# Mutating a minibinder against nucleoside 2-deoxyribosyltransferase

The target is nucleoside 2-deoxyribosyltransferase: MKIYLAGPEVFLPDPFAKGASLKKLCTQYDAEGIFPMDNELGGEELANMEPFRGPSMDVGTAYEMGVGAALGKIVVGYSNNQISFVEKTHAACVLRRAKDGQLRDENGMAVEEFGDGEVKLVDNLMISCGVEKLCDTAQEAIKTAVELFKTRIPI

The starting binder: GLEDLRREAERMLAETSDPDTRRRLKLILFAVEYAKRQSPAMARRYHIQIQIYLRQIRRVMARP

The predicted pose of the binder on its target:
């Protein structure tokens, strides 16, 4: 089984060391990890959903998640920072309750504040709904992706 | 419309005990209520995206 390791790790000072670490985790679960810099396509989608340069995940990774979902791939996300998108946005900019009842930034843009005590919106709605499973760690996400692949009916 | 999507999501939510599928369906139900308060253009965008995700979730729920 191949797992595409989507994320912003390419921007690290030593992305190959991080890539090797993630690939080693994949081999522990009998999977082949594919890092974005490997010039190889295919595999199920595993997306790093940590905030990157703001309250949202890396935009390139979010784009790849959308493509993966449309292609019928298993899409598993992970983030050890699963606080609500509203909380992440509060940390990044000034939000005020407008007269229309919506929470808006300084440009008047509304923030999606969905969720109850059991369900948190960890990114915007489109990203948050786009993952089949949301895990706390890369290791848990890899294990989960392998388990989901094993339950898939071969054609 | 949006009300049809709400009914479908509620039906699907009653049919699954999987926590991750329930997470996705609950977010969809929140999105339907949010979309009702938006401009027609934004409501149409949400309607399209909710349709796509409900189709995907139905496929997940059909797995053995």
């Amino acid at each position: 089984m191949k797992i595409y390791l989507a994320g912003p790790e390419v921007f690290l000072p030593d992305p190959f060391a991080k890539g090797a670490s993630l690939k080693k985790l994949c081999t522990q679960y009998d999977a082949e990890g594919i890092f974005p810099m490997d010039n190889e396509l295919g595999g199920e989608e595993l997306a790093n959903m940590e905030p990157f340069r703001g309250p949202s995940m890396d935009v390139g990774t979010a784009y790849e998640m959308g493509v993966g979902a449309a292609l019928g791939k298993i899409v598993v996300g992970y983030s050890n920072n699963q606080i609500s998108f509203v909380e992440k946005t509060h940390a990044a900019c000034v939000l005020r309750r407008a007269k229309d009842g919506q929470l808006r930034d300084e440009n008047g843009m509304a923030v999606e504040e969905f969720g109850d005590g059991e369900v948190k919106l960890v990114d915007n709605l489109m990203i948050s709904c786009g993952v089949e499973k949301l895990c706390d760690t890369a290791q848990e996400a890899i294990k989960t992706a392998v388990e989901l692949f094993k339950t898939r009916i071969p054609i | 419309g949006l009300e049809d999507l709400r009914r479908e999501a509620e039906r699907m939510l009653a049919e699954t005990s999987d926590p991750d599928t329930r997470r996705r369906l609950k977010l969809i139900l929140f999105a339907v209520e949010y979309a009702k308060r938006q401009s027609p253009a934004m409501a149409r965008r949400y309607h399209i995206q909710i349709q796509i995700y409900l189709r995907q979730i139905r496929r997940v729920m059909a797995r053995p």

Every structure here, and the effect of every mutation, is inferred from computational prediction rather than measured.

## Design 1: A to L at position 31, Q to Y at 38, R to S at 59, V to E at 60

Against the starting binder, our first working design, this variant loses on predicted affinity. Originally, the binder's small A31 fits against target F114 and L125, and its V60 touches target E132. Leucine may crowd the first site and glutamate may be repelled at the second, but the variant cannot be placed reliably enough to tell.

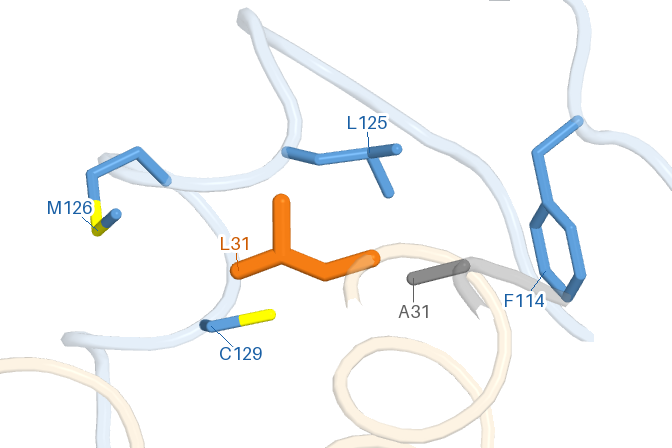
A to L at position 31 (old side chain gray, new orange), with target F114, L125, M126 and C129 in blue. Here and below, any dashes link polar atoms that lie close in one sampled model; the text counts only contacts that most of the models share.

## Design 2: I to V at position 28, A to L at 31

In the presence of these mutations, predicted binding appears diminished. Binder I28 only grazed target C129, and the new arrangement is uncertain. Leucine at 31 has now featured in two losses, suggesting limited room there, although it is never tested alone.

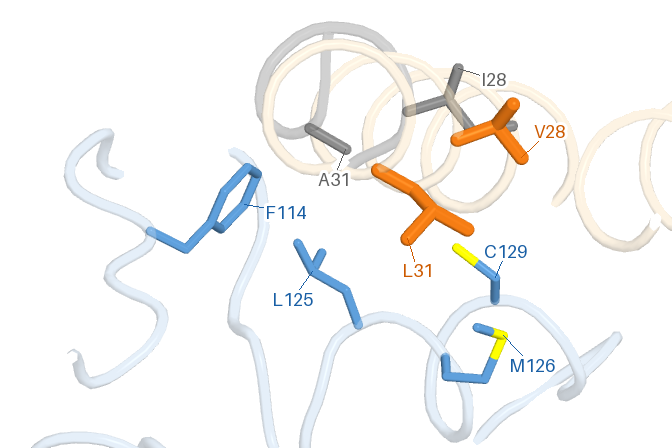
A to L at position 31 and I to V at 28, near target F114, L125 and C129.

## Design 3: L to S at position 27, I to Y at 28, V to N at 60, P to V at 64

Introduced into the working design, these mutations produce a large predicted loss in binding. Binder L27, on helix 2, had nestled among target V119, L121, S128 and C129. Small, polar serine would probably leave that largely nonpolar patch unfilled, though no dependable model of the complex emerges.

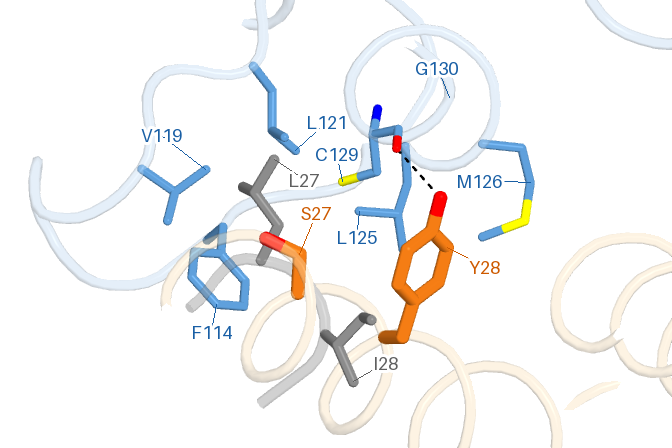
L to S at position 27 and I to Y at 28, near target V119, L121 and C129.

## Design 4: R to F at position 24, Y to Q at 34

Against the working design, this pair loses heavily on predicted affinity. Binder R24 had hydrogen-bonded to the backbone of target C129, which a phenylalanine side chain cannot do. Glutamine at 34 removes a ring that rested on target F114. Either could matter, and the new contacts are unresolved.

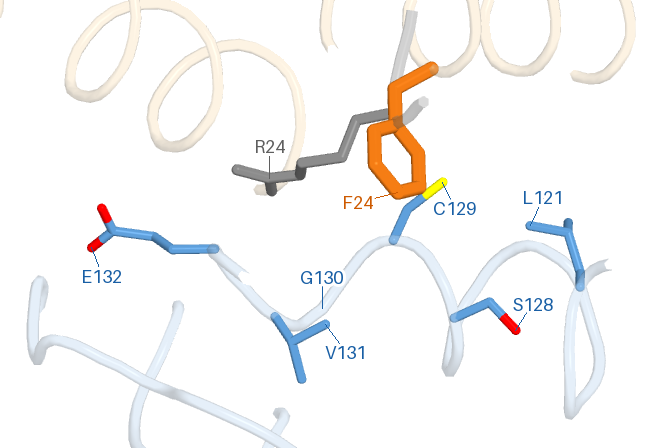
R to F at position 24, near target C129, V131 and E132.

## Design 5: R to W at position 24, K to G at 26, Y to H at 34, R to K at 63

With these mutations, modelled binding appears greatly diminished. The binder again gives up R24 and Y34, while glycine removes the side chain that paired with target E118 and may loosen helix 2. Without a trustworthy placement, these explanations remain conjecture.

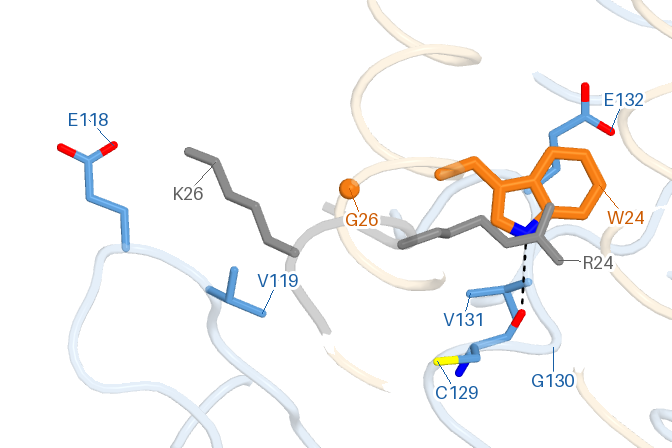
R to W at position 24 and K to G at 26, near target E118, V119 and C129.

## Design 6: D to T at position 20, Y to R at 53

These mutations produce essentially no net change in predicted binding and are not kept. Binder T20 still touches target K133 but lacks aspartate's salt bridge. On helix 3, R53 reproduces tyrosine's contacts with target M126, C129 and G130, including the hydrogen bond to the M126 backbone, so an aromatic ring seems dispensable there.

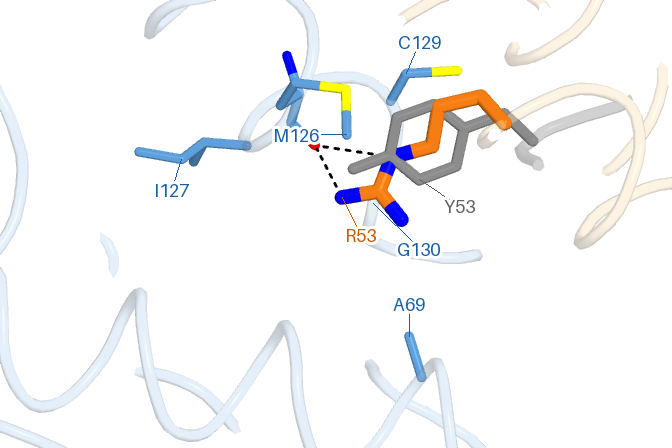
Y to R at position 53, near target M126, C129 and G130.

## Design 7: D to S at position 20, R to E at 23, F to Y at 30, Y to F at 53

Against the working design, this variant loses on computed affinity. Binder R23 had hydrogen-bonded to the backbone of target S128 and V131. Glutamate cannot donate such bonds, making it a plausible culprit, but the variant's position on the target is uncertain and three other mutations accompany it.

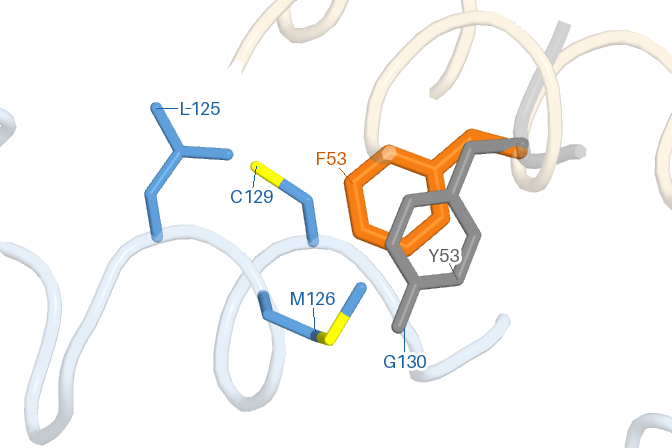
Y to F at position 53, near target L125, M126, C129 and G130.

## Design 8: F to Y at position 30, Y to L at 53

In the presence of this pair, predicted binding appears greatly enhanced, and the variant becomes the working design. Binder Y30 keeps its ring against target F114, G115 and D116 while adding a hydrogen bond to D116. Binder L53 gives up the bond to target M126 and contact with G130, and now lies against L125, M126 and C129.

A hydroxyl plausibly suits the acidic loop, and leucine the nonpolar helix face, but their contributions cannot be separated. Y30 also appeared in design 7, so a losing combination need not condemn each member.

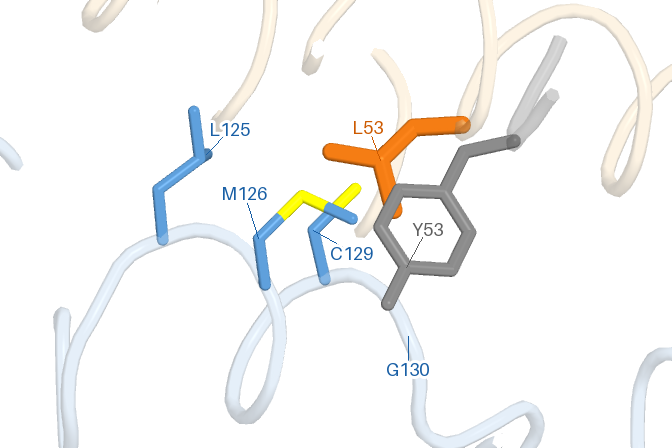
Y to L at position 53, near target L125, M126, C129 and G130.

## Design 9: D to S at position 20, R to S at 23, I to P at 28, Q to E at 38

Introduced into the new working design, these mutations produce a large loss in expected binding. Binder S23 makes no lasting contact where arginine reached the target backbone, and S20 trades the salt bridge with target K133 for a bond to the E132 backbone. Proline at 28 still touches target C129 but may distort helix 2.

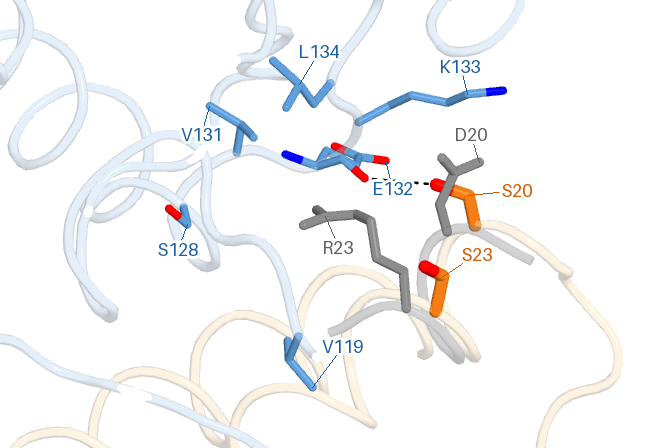
R to S at position 23 and D to S at 20, near target S128, V131, E132 and K133.

## Design 10: R to K at position 24, L to A at 27

Against the working design, this variant falls far behind on predicted affinity. Alanine at 27 reaches only target L121, abandoning V119, S128 and C129. Lysine at 24 bonds to the target backbone at V131 and E132 instead of C129. The binder's unchanged R23 also loses its bonds to that backbone, suggesting that these neighbours depend on one another.

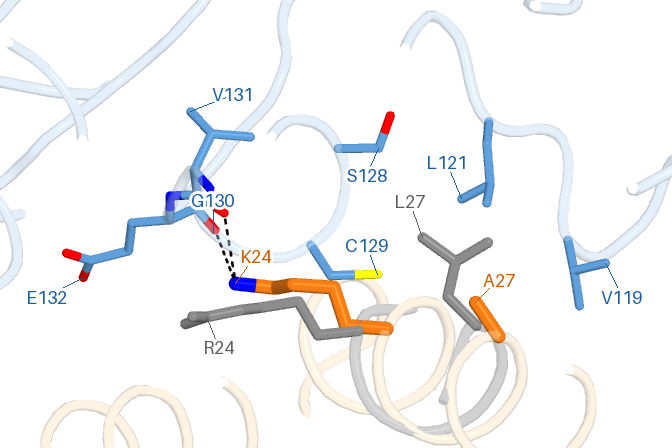
L to A at position 27 and R to K at 24, near target V119, L121, C129 and V131.

## Design 11: L to Y at position 27, Y to D at 34, Y to V at 46, R to L at 59

With these mutations, computed binding appears sharply diminished. Binder Y27 retains leucine's contacts and adds a bond to the backbone of target K120. However, binder V46 no longer holds target E112 or L125, and D34 puts a negative charge where tyrosine touched that same glutamate. Those costs may outweigh the added bond.

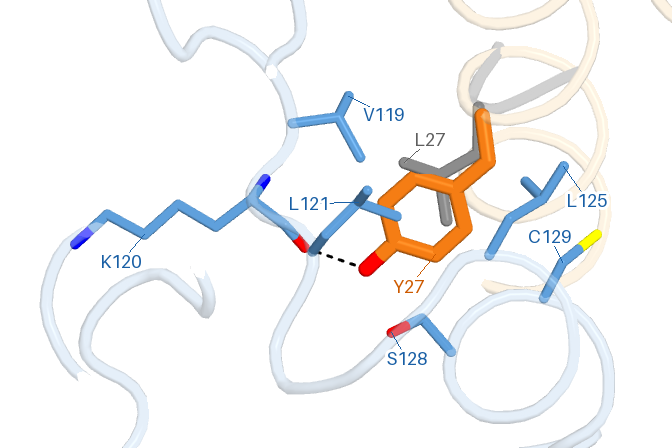
L to Y at position 27, near target V119, K120, L121 and C129.

## Design 12: Y to W at position 34, Y to R at 46, Q to T at 49, R to D at 63

Together, these mutations produce a large predicted loss in binding. Binder W34 stays against target E112 and F114 but loses the hydrogen bond to Q102. Arginine at 46 forms a salt bridge with target E112 yet leaves L125, while aspartate at 63 forfeits the bridge to target E132. The new charge pair apparently cannot compensate.

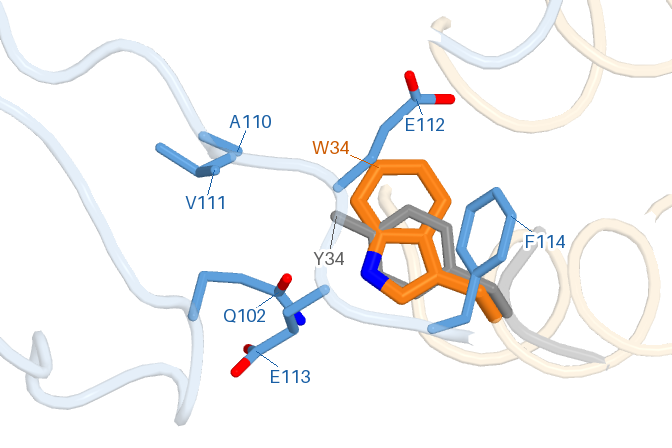
Y to W at position 34, near target Q102, E112 and F114.

## Design 13: D to Q at position 18, D to Y at 20, Y to L at 46, I to A at 57

Against the working design, this variant loses badly on predicted affinity. Both aspartates had formed salt bridges with target K133; these vanish, although binder Y20 reaches target T144 and L148. Leucine at 46 merely brushes target E112 and L125. Every replacement of binder Y46 has accompanied a large loss, implicating it without isolating it.

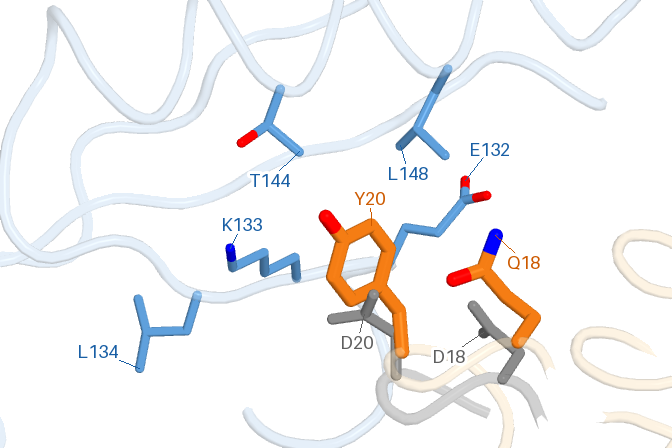
D to Y at position 20 and D to Q at 18, near target K133, T144 and L148.

## Design 14: D to K at position 20, Q to N at 38, Q to D at 56, P to Y at 64

In the presence of these mutations, predicted binding appears enhanced, and all four enter the working design. Where the binder's terminal proline had no stable contact, Y64 hydrogen-bonds to target E132 and rests against L148 and R152. Neighbouring binder R63 gains a backbone-to-backbone bond with target I153.

Binder K20 touches target K133 and L148 without the former salt bridge, while positions 38 and 56 keep their partners. A better-anchored tail could explain the gain, though no design tests this separately.

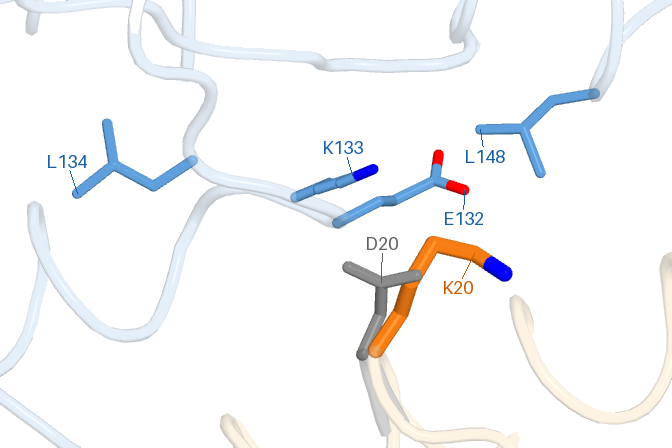
D to K at position 20, near target K133 and L148.

## Design 15: K to W at position 20, K to V at 26

Introduced into this working design, the pair produces a loss in modelled binding. Binder W20 keeps target K133 but exchanges L148 for L134, and the shorter valine at 26 no longer reaches target V119. Binder Y30 also loses its hold on target D116, so part of the cost may be indirect.

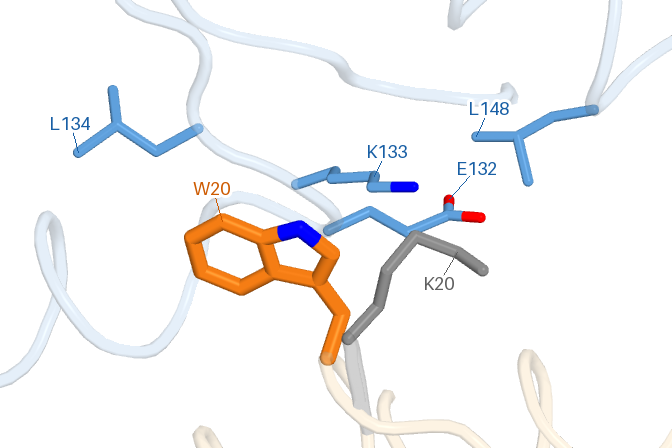
K to W at position 20, near target K133, L134 and L148.

## Design 16: K to H at position 20, R to V at 24, Y to K at 34, Y to H at 64

Against the working design, this variant loses by a wide margin on predicted affinity. Valine at 24 cannot maintain arginine's bonds to the backbone of target C129 and V131, and binder R23 lets go of target S128 and V131. Lysine at 34 drops target V111 and E112, while histidine at 64 drops target R152. The damage is probably shared among these sites.

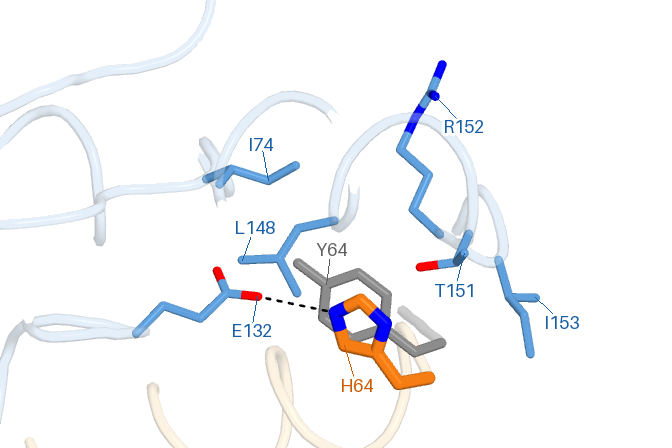
Y to H at position 64, near target E132, L148 and R152.

## What this target wants from a binder

Design 14, which carries forward the mutations of design 8, is best overall and is predicted to bind far better than the start: GLEDLRREAERMLAETSDPKTRRRLKLILYAVEYAKRNSPAMARRYHIQIQILLRDIRRVMARY

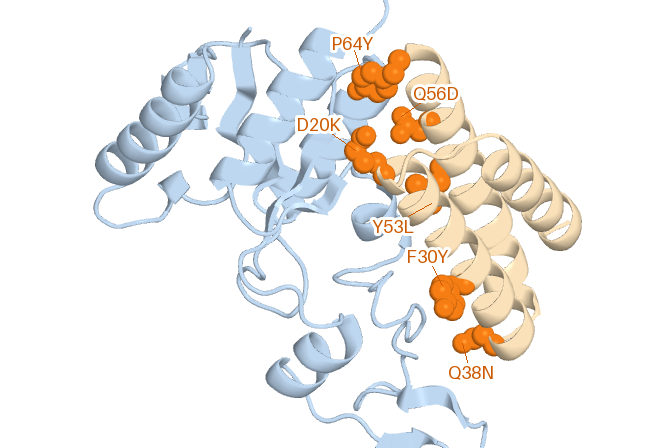
The final complex, with the target pale blue, the binder pale orange and side chains that differ from the start as orange spheres.

On binder helix 2, the predictions favor arginines at 23 and 24 to hydrogen-bond with the target backbone between S128 and V131. They also favor leucine at 27 against target V119 and L121, and a small alanine at 31 with tyrosines at 30 and 34 around target F114.

On helix 3 and the tail, they favor tyrosine at 46, spanning polar and nonpolar partners in target E112 and L125, and leucine at 53 against target L125, M126 and C129. Arginine at 63 and tyrosine at 64 both engage target E132. A salt bridge from binder position 20 seems optional.

The predictions discourage replacing binder R23, R24, Y34 or Y46, shrinking L27, enlarging A31, or putting proline or glycine within helix 2. Because every design changes several residues, each of these preferences is inferred from combinations.